# Reading the Interface Between a Nanobody and RcsF

The target is RcsF, the Rcs stress response system protein from *Shewanella*; the sequence used may be one domain of it.

Target sequence: MKVAFPVVSLSLLLLSGCSNYTFHSNLDKDEINNYFKPSQVTLYENRMPDAPYTALGMIEGTDCQIDENASPASVANARTDARRKAADKNANGIIMQKCAAIPEPAEGCFTRTLCIGQAIKVSGQ

Starting nanobody, the binder: QVQLVESGGGSVQAGGSLRLSCAASGNTAFLLSMGWFRQAPGKEREGVAALQTFDGNTYYADSVKGRFTVSLDNAKNTVYLQMNSLKPEDTALYYCAARHSMDPKTMLNPDAYAYWGQGTQVTVSA

Computed backbone of the complex, before any changes:
């Protein structure tokens, strides 16, 4: 699969001084690369899908700082983990309900973040 | 921090019923599993019944299926264990537990739980 959209958007923003908007193309559907399945899971934060969908169950993504000298847990990593878990269920979307850092974490983490949401399959995608 | 406080234990004759309560307080918004565990003298702690707080899915040890019911009152952050048709082998110290995971494979595994109450004794006489 060829995923050029994010790179082109970044390059155009850095070069132009005026925002150029790069958008996603659907032309290469048959080239979807299984190595990047989590990136194909759309996050619906404060929005609902525009098309009918099937609920596939609740999922949680998490990040845990195991070593005290490692980087702190981040919401971005918890979102990435949620996408991976949704992709494992053959979802193409998540209706995100909440992401947060866990105050006073447990389970061997110095810091921990969680995201919870509904894994879904949106029609026609 | 999360605090769990059990109540409702006591003594009852075989065939009787008890209802245990566990009130959760503190930062409860991300408790994704809550449940009941028990430990009889000389035995290891074992899972009894647990639920996933967002989906309401419930999980039971085979020894209690059909007799025990776990339920949650989200408004009170309180999980209940209704114990019917009690047997002497149900005698144990019962613990409430909670965690930030909802992994179905470990719902009844005590090692997967982060927060624990002090326990409430249930005694069932023949």
């Amino acid at each position: 699969m060829k995923v050029a959209f994010p790179v082109v958007s970044l390059s155009l923003l850095l070069l132009s001084g005026c925002s150029n908007y790069t958008f996603h193309s659907n032309l290469d559907k048959d080239e979807i690369n299984n190595y990047f399945k989590p990136s194909q899971v759309t996050l619906y934060e404060n929005r609902m899908p525009d098309a009918p969908y099937t609920a596939l169950g609740m999922i949680e993504g998490t990040d845990c700082q195991i070593d005290e000298n490692a980087s702190p847990a981040s919401v971005a990593n918890a979102r990435t983990d949620a996408r991976r878990k949704a992709a494992d269920k053959n979802a193409n979307g998540i209706i995100m309900q909440k992401c947060a850092a866990i105050p006073e974490p447990a389970e061997g983490c110095f810091t921990r973040t969680l995201c919870i949401g509904q894994a879904i399959k949106v029609s026609g995608q | 921090q999360v605090q769990l406080v059990e109540s409702g234990g006591g003594s009852v004759q075989a065939g009787g019923s008890l209802r245990l309560s566990c009130a959760a307080s503190g930062n409860t918004a991300f408790l994704l599993s809550m449940g009941w565990f028990r430990q009889a003298p000389g035995k290891e702690r074992e899972g009894v019944a647990a639920l996933q707080t967002f989906d309401g899915n419930t999980y039971y040890a085979d020894s209690v299926k059909g007799r025990f019911t776990v339920s949650l009152d989200n408004a009170k952050n309180t999980v209940y264990l209704q114990m019917n048709s009690l047997k002497p082998e149900d005698t144990a110290l019962y613990y409430c537990a909670a965690r930030h995971s909802m992994d179905p494979k470990t719902m009844l595994n005590p090692d997967a739980y982060a927060y624990w109450g002090q326990g409430t004794q249930v005694t069932v006489s023949a």

Nobody has measured binding here: the structures and the effects described both come from a structure prediction model.

## CDR1 and its neighbours in CDR2 and CDR3

Does putting F30W in CDR1 together with Y113H in CDR3 weaken the interaction between the binder and the target? No, the interaction is predicted to tighten, by a plain margin. In the starting design the model settles on no trustworthy placement, so Phe30 and Tyr113 offer no old contacts to compare. Now the binder's Trp30 lies against the target's Lys98, Cys99, Ala100, Ile102, Leu114 and Ile116. His113 makes no lasting contact with the target. Trp30's broad aromatic surface probably suits this largely greasy patch, but the swaps came together, so neither earns sole credit. Both are carried forward into the reference.

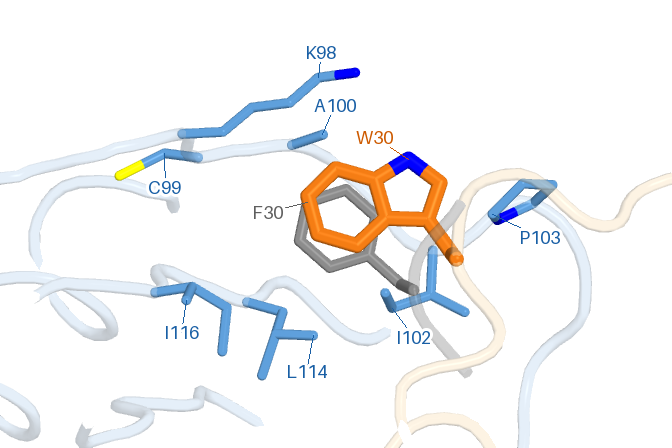
Close-up of F30W, with the old side chain in gray, the new one in orange and the target's Lys98, Cys99, Ala100, Ile102, Pro103, Leu114 and Ile116 in blue. The close-ups each come from a single predicted structure, whose polar contacts are dashed; the description keeps to bonds found in a majority of the models.

Can I order F54H in CDR2 with S101V in CDR3 without worrying about losing binding? No, binding is predicted to drop sharply. In the reference, Phe54 rests on the target's Met58, and Ser101 hydrogen-bonds to the target's Glu60. With both swaps, the model finds no reliable pose, so there are no new contacts to read. One likely factor is that valine's side chain cannot hydrogen-bond to Glu60 as serine's can. The pair can't tell us how much each swap costs, and the reference stays as it was.

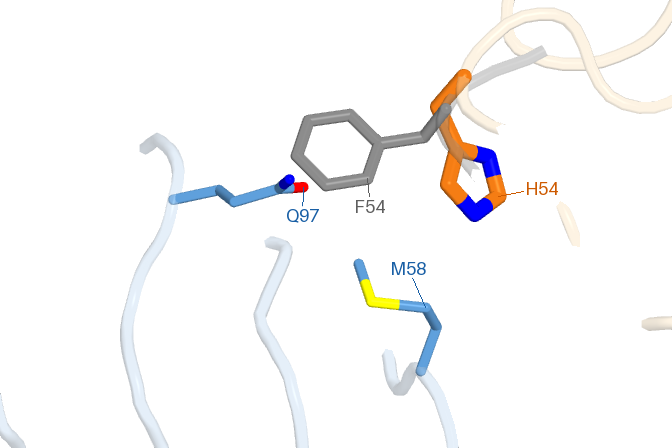
Close-up of F54H beside the target's Met58 and Gln97.

Would you expect W30D in CDR1 and D55Y in CDR2 to loosen this binder's hold on the target? Yes, it is predicted to loosen. Trp30 had covered the patch from Lys98 to Ile116, and Asp55 had touched Met58. The model no longer places the binder with confidence. Aspartate is small and charged, so it presumably cannot replace tryptophan's greasy surface. What D55Y adds to the loss is unclear. The reference keeps Trp30 and Asp55.

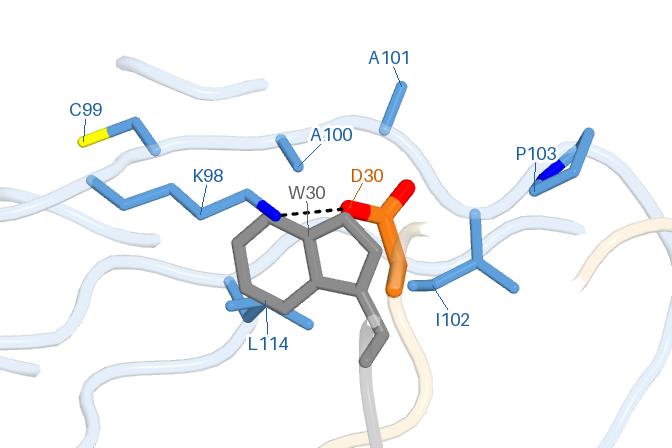
Close-up of W30D near the target's Lys98, Cys99, Ala100, Ala101, Ile102, Pro103 and Leu114.

Thinking about L32K in CDR1 and Y115R in CDR3 for the binder: worth it? Probably not; binding is predicted to fall a long way. Leu32 packs against the target's Ile116, while Tyr115 hydrogen-bonds to the target's Glu104. Arginine might look attractive beside an acid, yet no dependable pose comes back. A lysine charge is a poor match for greasy Ile116, which may be part of the story. The two swaps remain tangled, and neither is kept.

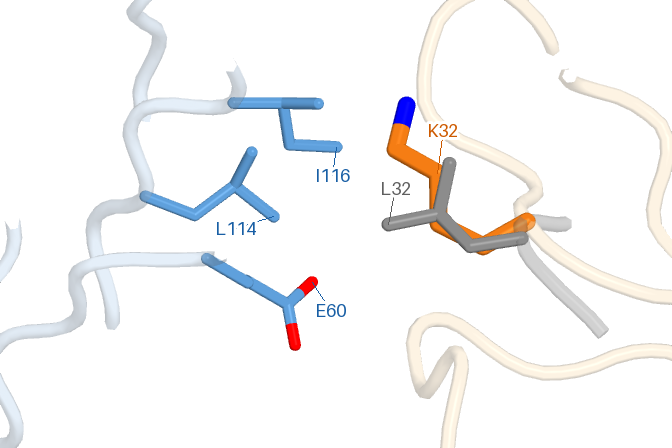
Close-up of L32K by the target's Glu60, Leu114 and Ile116.

Does W30F in CDR1, with Q52H in CDR2, weaken the interaction? Yes, it is predicted to weaken it. Trp30 is back to phenylalanine here, while Gln52 had no lasting contact with the target to lose. Once more the model gives no firm placement. Phenylalanine is aromatic but smaller, so it may cover too little of the patch around Cys99 and Leu114. Q52H could still contribute, so this is a hint rather than proof. The reference is unchanged.

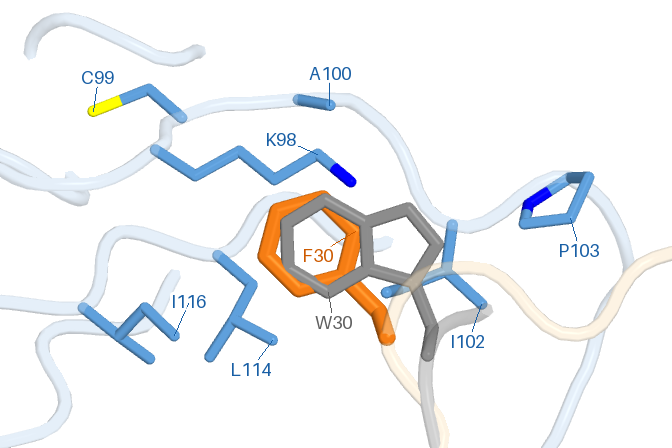
Close-up of W30F, with the target's Lys98, Cys99, Ala100, Ile102, Pro103, Leu114 and Ile116.

## Met58 and Glu60, facing CDR2 and CDR3

Can I order D55A, a single swap in CDR2, without worrying about losing binding? No, binding is predicted to drop. This time there is a pose to inspect, and Ala55 still touches the target's Met58, just as Asp55 did. Nearby, the binder's Phe54 loses its contact with Met58, while its Met102 gains one with the target's Ile59. These small shifts don't clearly explain the loss. Because the swap is alone, though, the predicted cost belongs to it, and Asp55 stays.

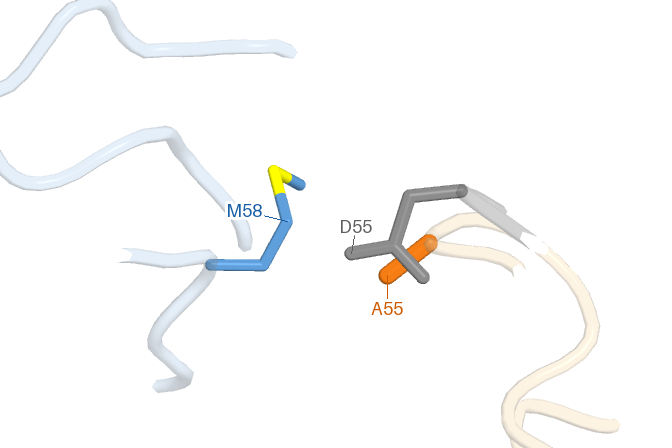
Close-up of D55A against the target's Met58.

Would you expect L32V in CDR1 and S101Y in CDR3 to loosen the hold? Yes, and by a large margin in the prediction. Leu32 had packed on Ile116 and Ser101 had hydrogen-bonded to Glu60; the variant has no reliable pose. Tyrosine keeps a hydroxyl group, but it is far bulkier than serine, and that bulk may not fit beside Glu60. Valine is also smaller than leucine, so blame cannot be divided. The reference holds on to Leu32 and Ser101.

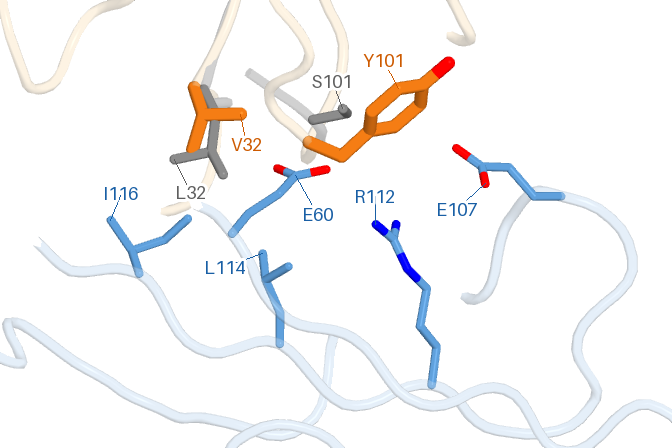
Close-up of S101Y and L32V, laid onto the earlier design's pose, with the target's Glu60, Glu107, Arg112, Leu114 and Ile116.

## The end of CDR3 and the Glu104 loop

Thinking about A114G, on its own in CDR3: worth it? Probably, yes; a large gain in binding is predicted. Ala114 had no lasting contact with the target. Gly114 forms a backbone hydrogen bond to the target's Glu104, and His100's backbone gains one too. Tyr115 gives up its hydrogen bond to Glu104 and packs on the target's Pro105 instead, while Gln1 loses a backbone hydrogen bond to Glu104. Glycine's lack of a side chain probably lets the loop sit more favourably. This swap is carried forward, and the reference now has Gly114.

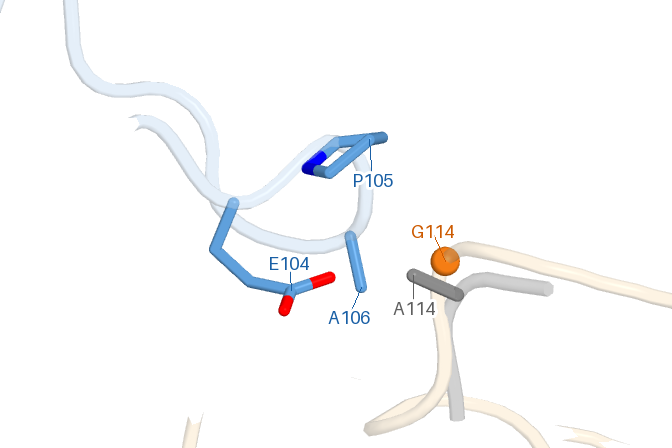
Close-up of A114G at the target's Glu104, Pro105 and Ala106.

Does L32M in CDR1 with Y115F in CDR3 weaken the interaction? Yes, the model predicts a much weaker one. Leu32 was on Ile116 and Tyr115 on Pro105, and no confident placement survives. Both swaps look mild: methionine is still greasy, and phenylalanine keeps the ring while losing the hydroxyl. The contacts don't explain why so gentle a pair should cost so much. Neither swap is kept.

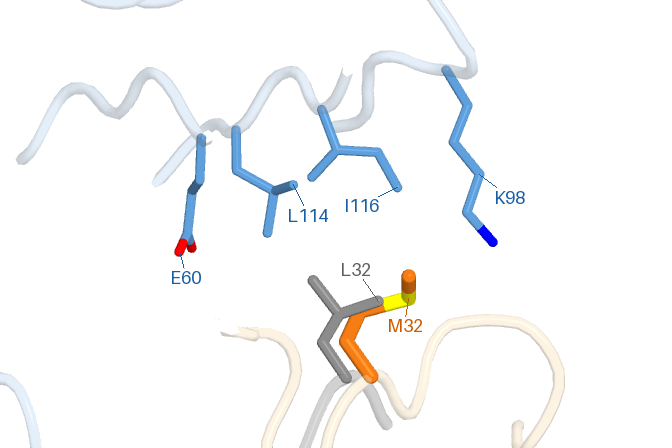
Close-up of L32M near the target's Glu60, Lys98, Leu114 and Ile116.

Can I order D55N in CDR2 and Y115N in CDR3 without worrying about losing binding? No, a steep drop is predicted. Asp55 touched Met58 and Tyr115 packed on Pro105; now there is no trustworthy pose. Asparagine has no aromatic ring to lay against Pro105, a plausible part of the loss. At position 55 it is close to aspartate in size but uncharged, and its share can't be separated. The reference remains.

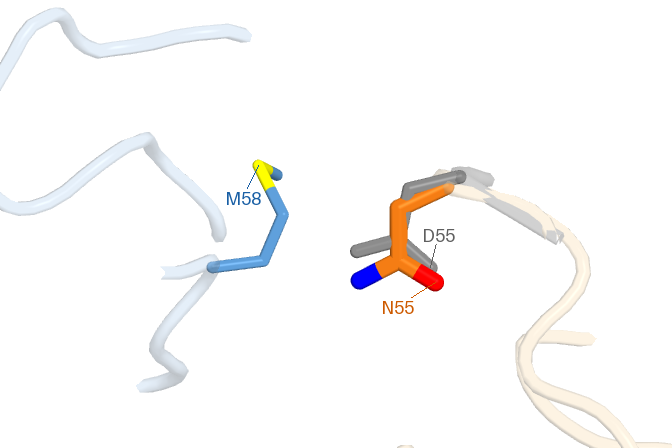
Close-up of D55N, laid onto the earlier design's pose, beside the target's Met58.

Would you expect D103G and G114A, both in CDR3, to loosen the hold? Yes, greatly, according to the prediction. Asp103 made only slight contact with the target's Glu60, whereas Gly114 gave a backbone hydrogen bond to Glu104. The model loses its confident pose. Restoring alanine at 114 fits the earlier sign that glycine suits this spot, but D103G came along with it. Gly114 and Asp103 both stay.

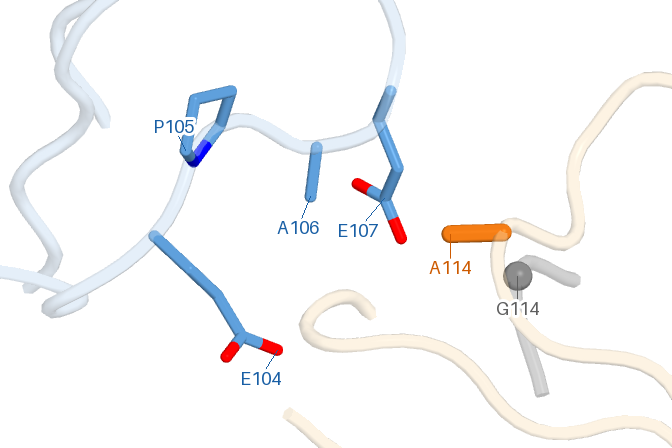
Close-up of G114A with the target's Glu104, Pro105, Ala106 and Glu107.

## Across the loops, from Lys98 to Glu60

Thinking about A29D in CDR1 and D55F in CDR2: worth it? Probably not; a large fall in binding is predicted. Ala29 had only grazed the target's Lys98, and Asp29 makes no lasting contact. Phe55 still packs on Met58, as Asp55 did. Met102 gains Ile59, but His100 loses its backbone hydrogen bonds to the target's Glu104 and Arg112, and Gly114 loses its own to Glu104. Those losses fit the weaker prediction, though neither swap can be singled out. The reference is untouched.

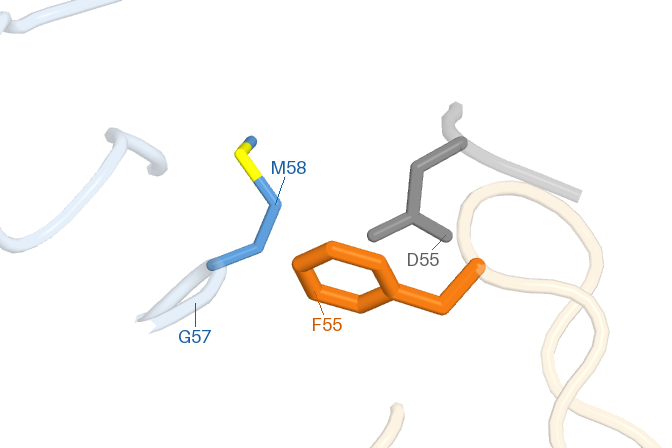
Close-up of D55F by the target's Gly57 and Met58.

Does H100T with M102L, both in CDR3, weaken the interaction? Yes, strongly, in the prediction. His100 packs on the target's Ile102, and its backbone bonds to Glu104 and Arg112. Met102 packs on Met58, Glu60 and Ile116, with a backbone hydrogen bond to Glu60. None of this is recovered in a reliable pose. Threonine lacks histidine's ring, which may cost contact with Ile102; the role of M102L stays open. Both original residues are retained.

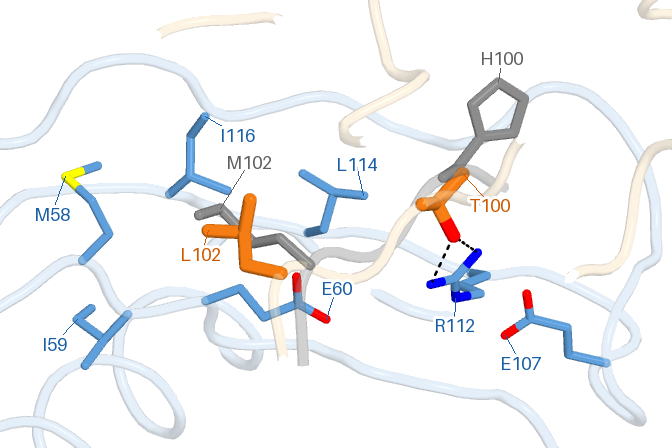
Close-up of H100T and M102L around the target's Met58, Ile59, Glu60, Glu107, Arg112, Leu114 and Ile116.

Can I order W30L in CDR1 and G114A in CDR3 without worrying about losing binding? No, binding is predicted to drop sharply. Leu30 still reaches Lys98, Ala100 and Leu114, but not Cys99 or Ile102, as Trp30 did. Ala114 merely grazes Ala106, and the backbone hydrogen bonds from positions 114 and 100 to Glu104 vanish. Tyr115 moves from Pro105 to Glu104, and Met102 picks up Ile59. Leucine's smaller surface likely explains the thinner cover at position 30, but the total loss belongs to the pair. The reference keeps Trp30 and Gly114.

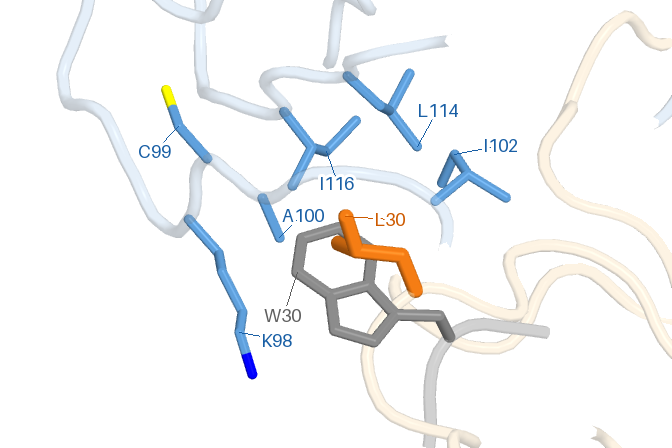
Close-up of W30L at the target's Lys98, Cys99, Ala100, Ile102, Leu114 and Ile116.

Would you expect H100D and D111G, both in CDR3, to loosen the hold? Yes, by a wide predicted margin. His100 had its packing on Ile102 and its backbone bonds to Glu104 and Arg112; Asp111 only brushed Ala106. No firm pose remains. Aspartate, like threonine before it, lacks the ring that rested on Ile102, a possible reason for the loss. D111G may matter as well. Neither swap is adopted.

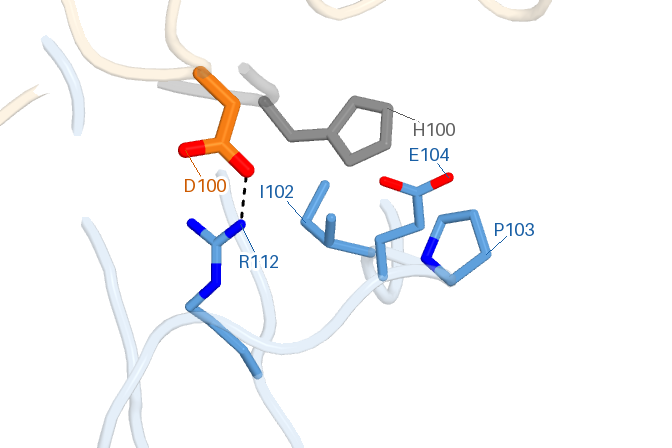
Close-up of H100D near the target's Ile102, Pro103, Glu104 and Arg112.

Thinking about F54V in CDR2 and D103R in CDR3: worth it? Probably, yes; a plain gain in binding is predicted. Val54 keeps Phe54's contact with Met58 but gives up those with Gln97 and Ile116. Arg103 forms a salt bridge with Glu60 and a hydrogen bond to the target's Thr62, where Asp103 had barely met Glu60. Swapping a negative charge for a positive one beside an acid likely helps, even with the target's like-charged Lys85 close by. The swaps aren't separated, and both are carried forward.

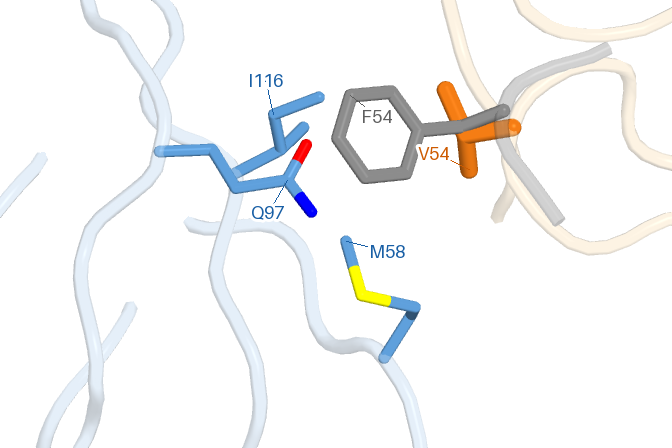
Close-up of F54V with the target's Met58, Gln97 and Ile116.

This last variant is the best overall, predicted to bind far better than the starting design. It carries F30W, F54V, D103R, Y113H and A114G.

Best design: QVQLVESGGGSVQAGGSLRLSCAASGNTAWLLSMGWFRQAPGKEREGVAALQTVDGNTYYADSVKGRFTVSLDNAKNTVYLQMNSLKPEDTALYYCAARHSMRPKTMLNPDAHGYWGQGTQVTVSA

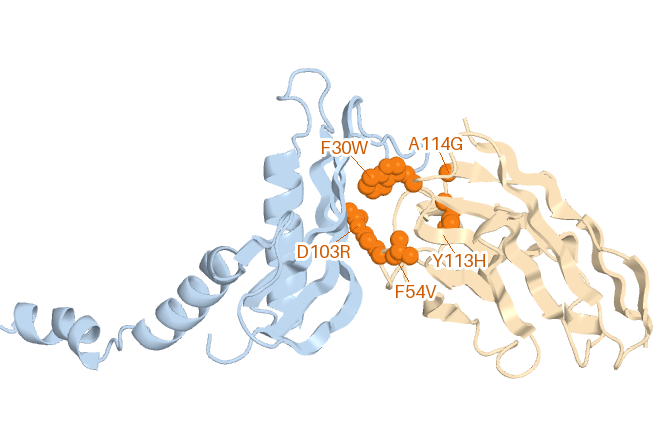
The whole final complex, with the target in pale blue, the binder in pale orange and the side chains that differ from the start as orange spheres.

## What this target wants from a binder

The predictions favor a broad aromatic side chain at position 30, over the patch from Lys98 to Leu114. Tryptophan ranks above every variant with phenylalanine, leucine or aspartate there, though always with a second swap present. Leu32 is best left alone: lysine, valine and methionine all appear in losing pairs.

In CDR2, position 54 seems to want a greasy side chain on Met58, and valine is enough in the best design. Asp55 is worth keeping. Alanine alone costs binding in the prediction, and tyrosine, asparagine and phenylalanine all sit in losing pairs, for reasons the contacts leave unclear.

In CDR3, small, polar Ser101 suits Glu60, and Arg103 adds a matching positive charge. His100 and Met102 are also safer kept, on paired evidence only. Gly114 has the clearest support: it gains alone, and both pairs that reverse it lose. Tyr115 belongs beside Glu104 and Pro105; arginine, phenylalanine and asparagine all come with losses.

What to avoid, then, is shrinking or charging position 30, adding a side chain at 114, or trading away the CDR3 residues that meet Glu60 and Glu104.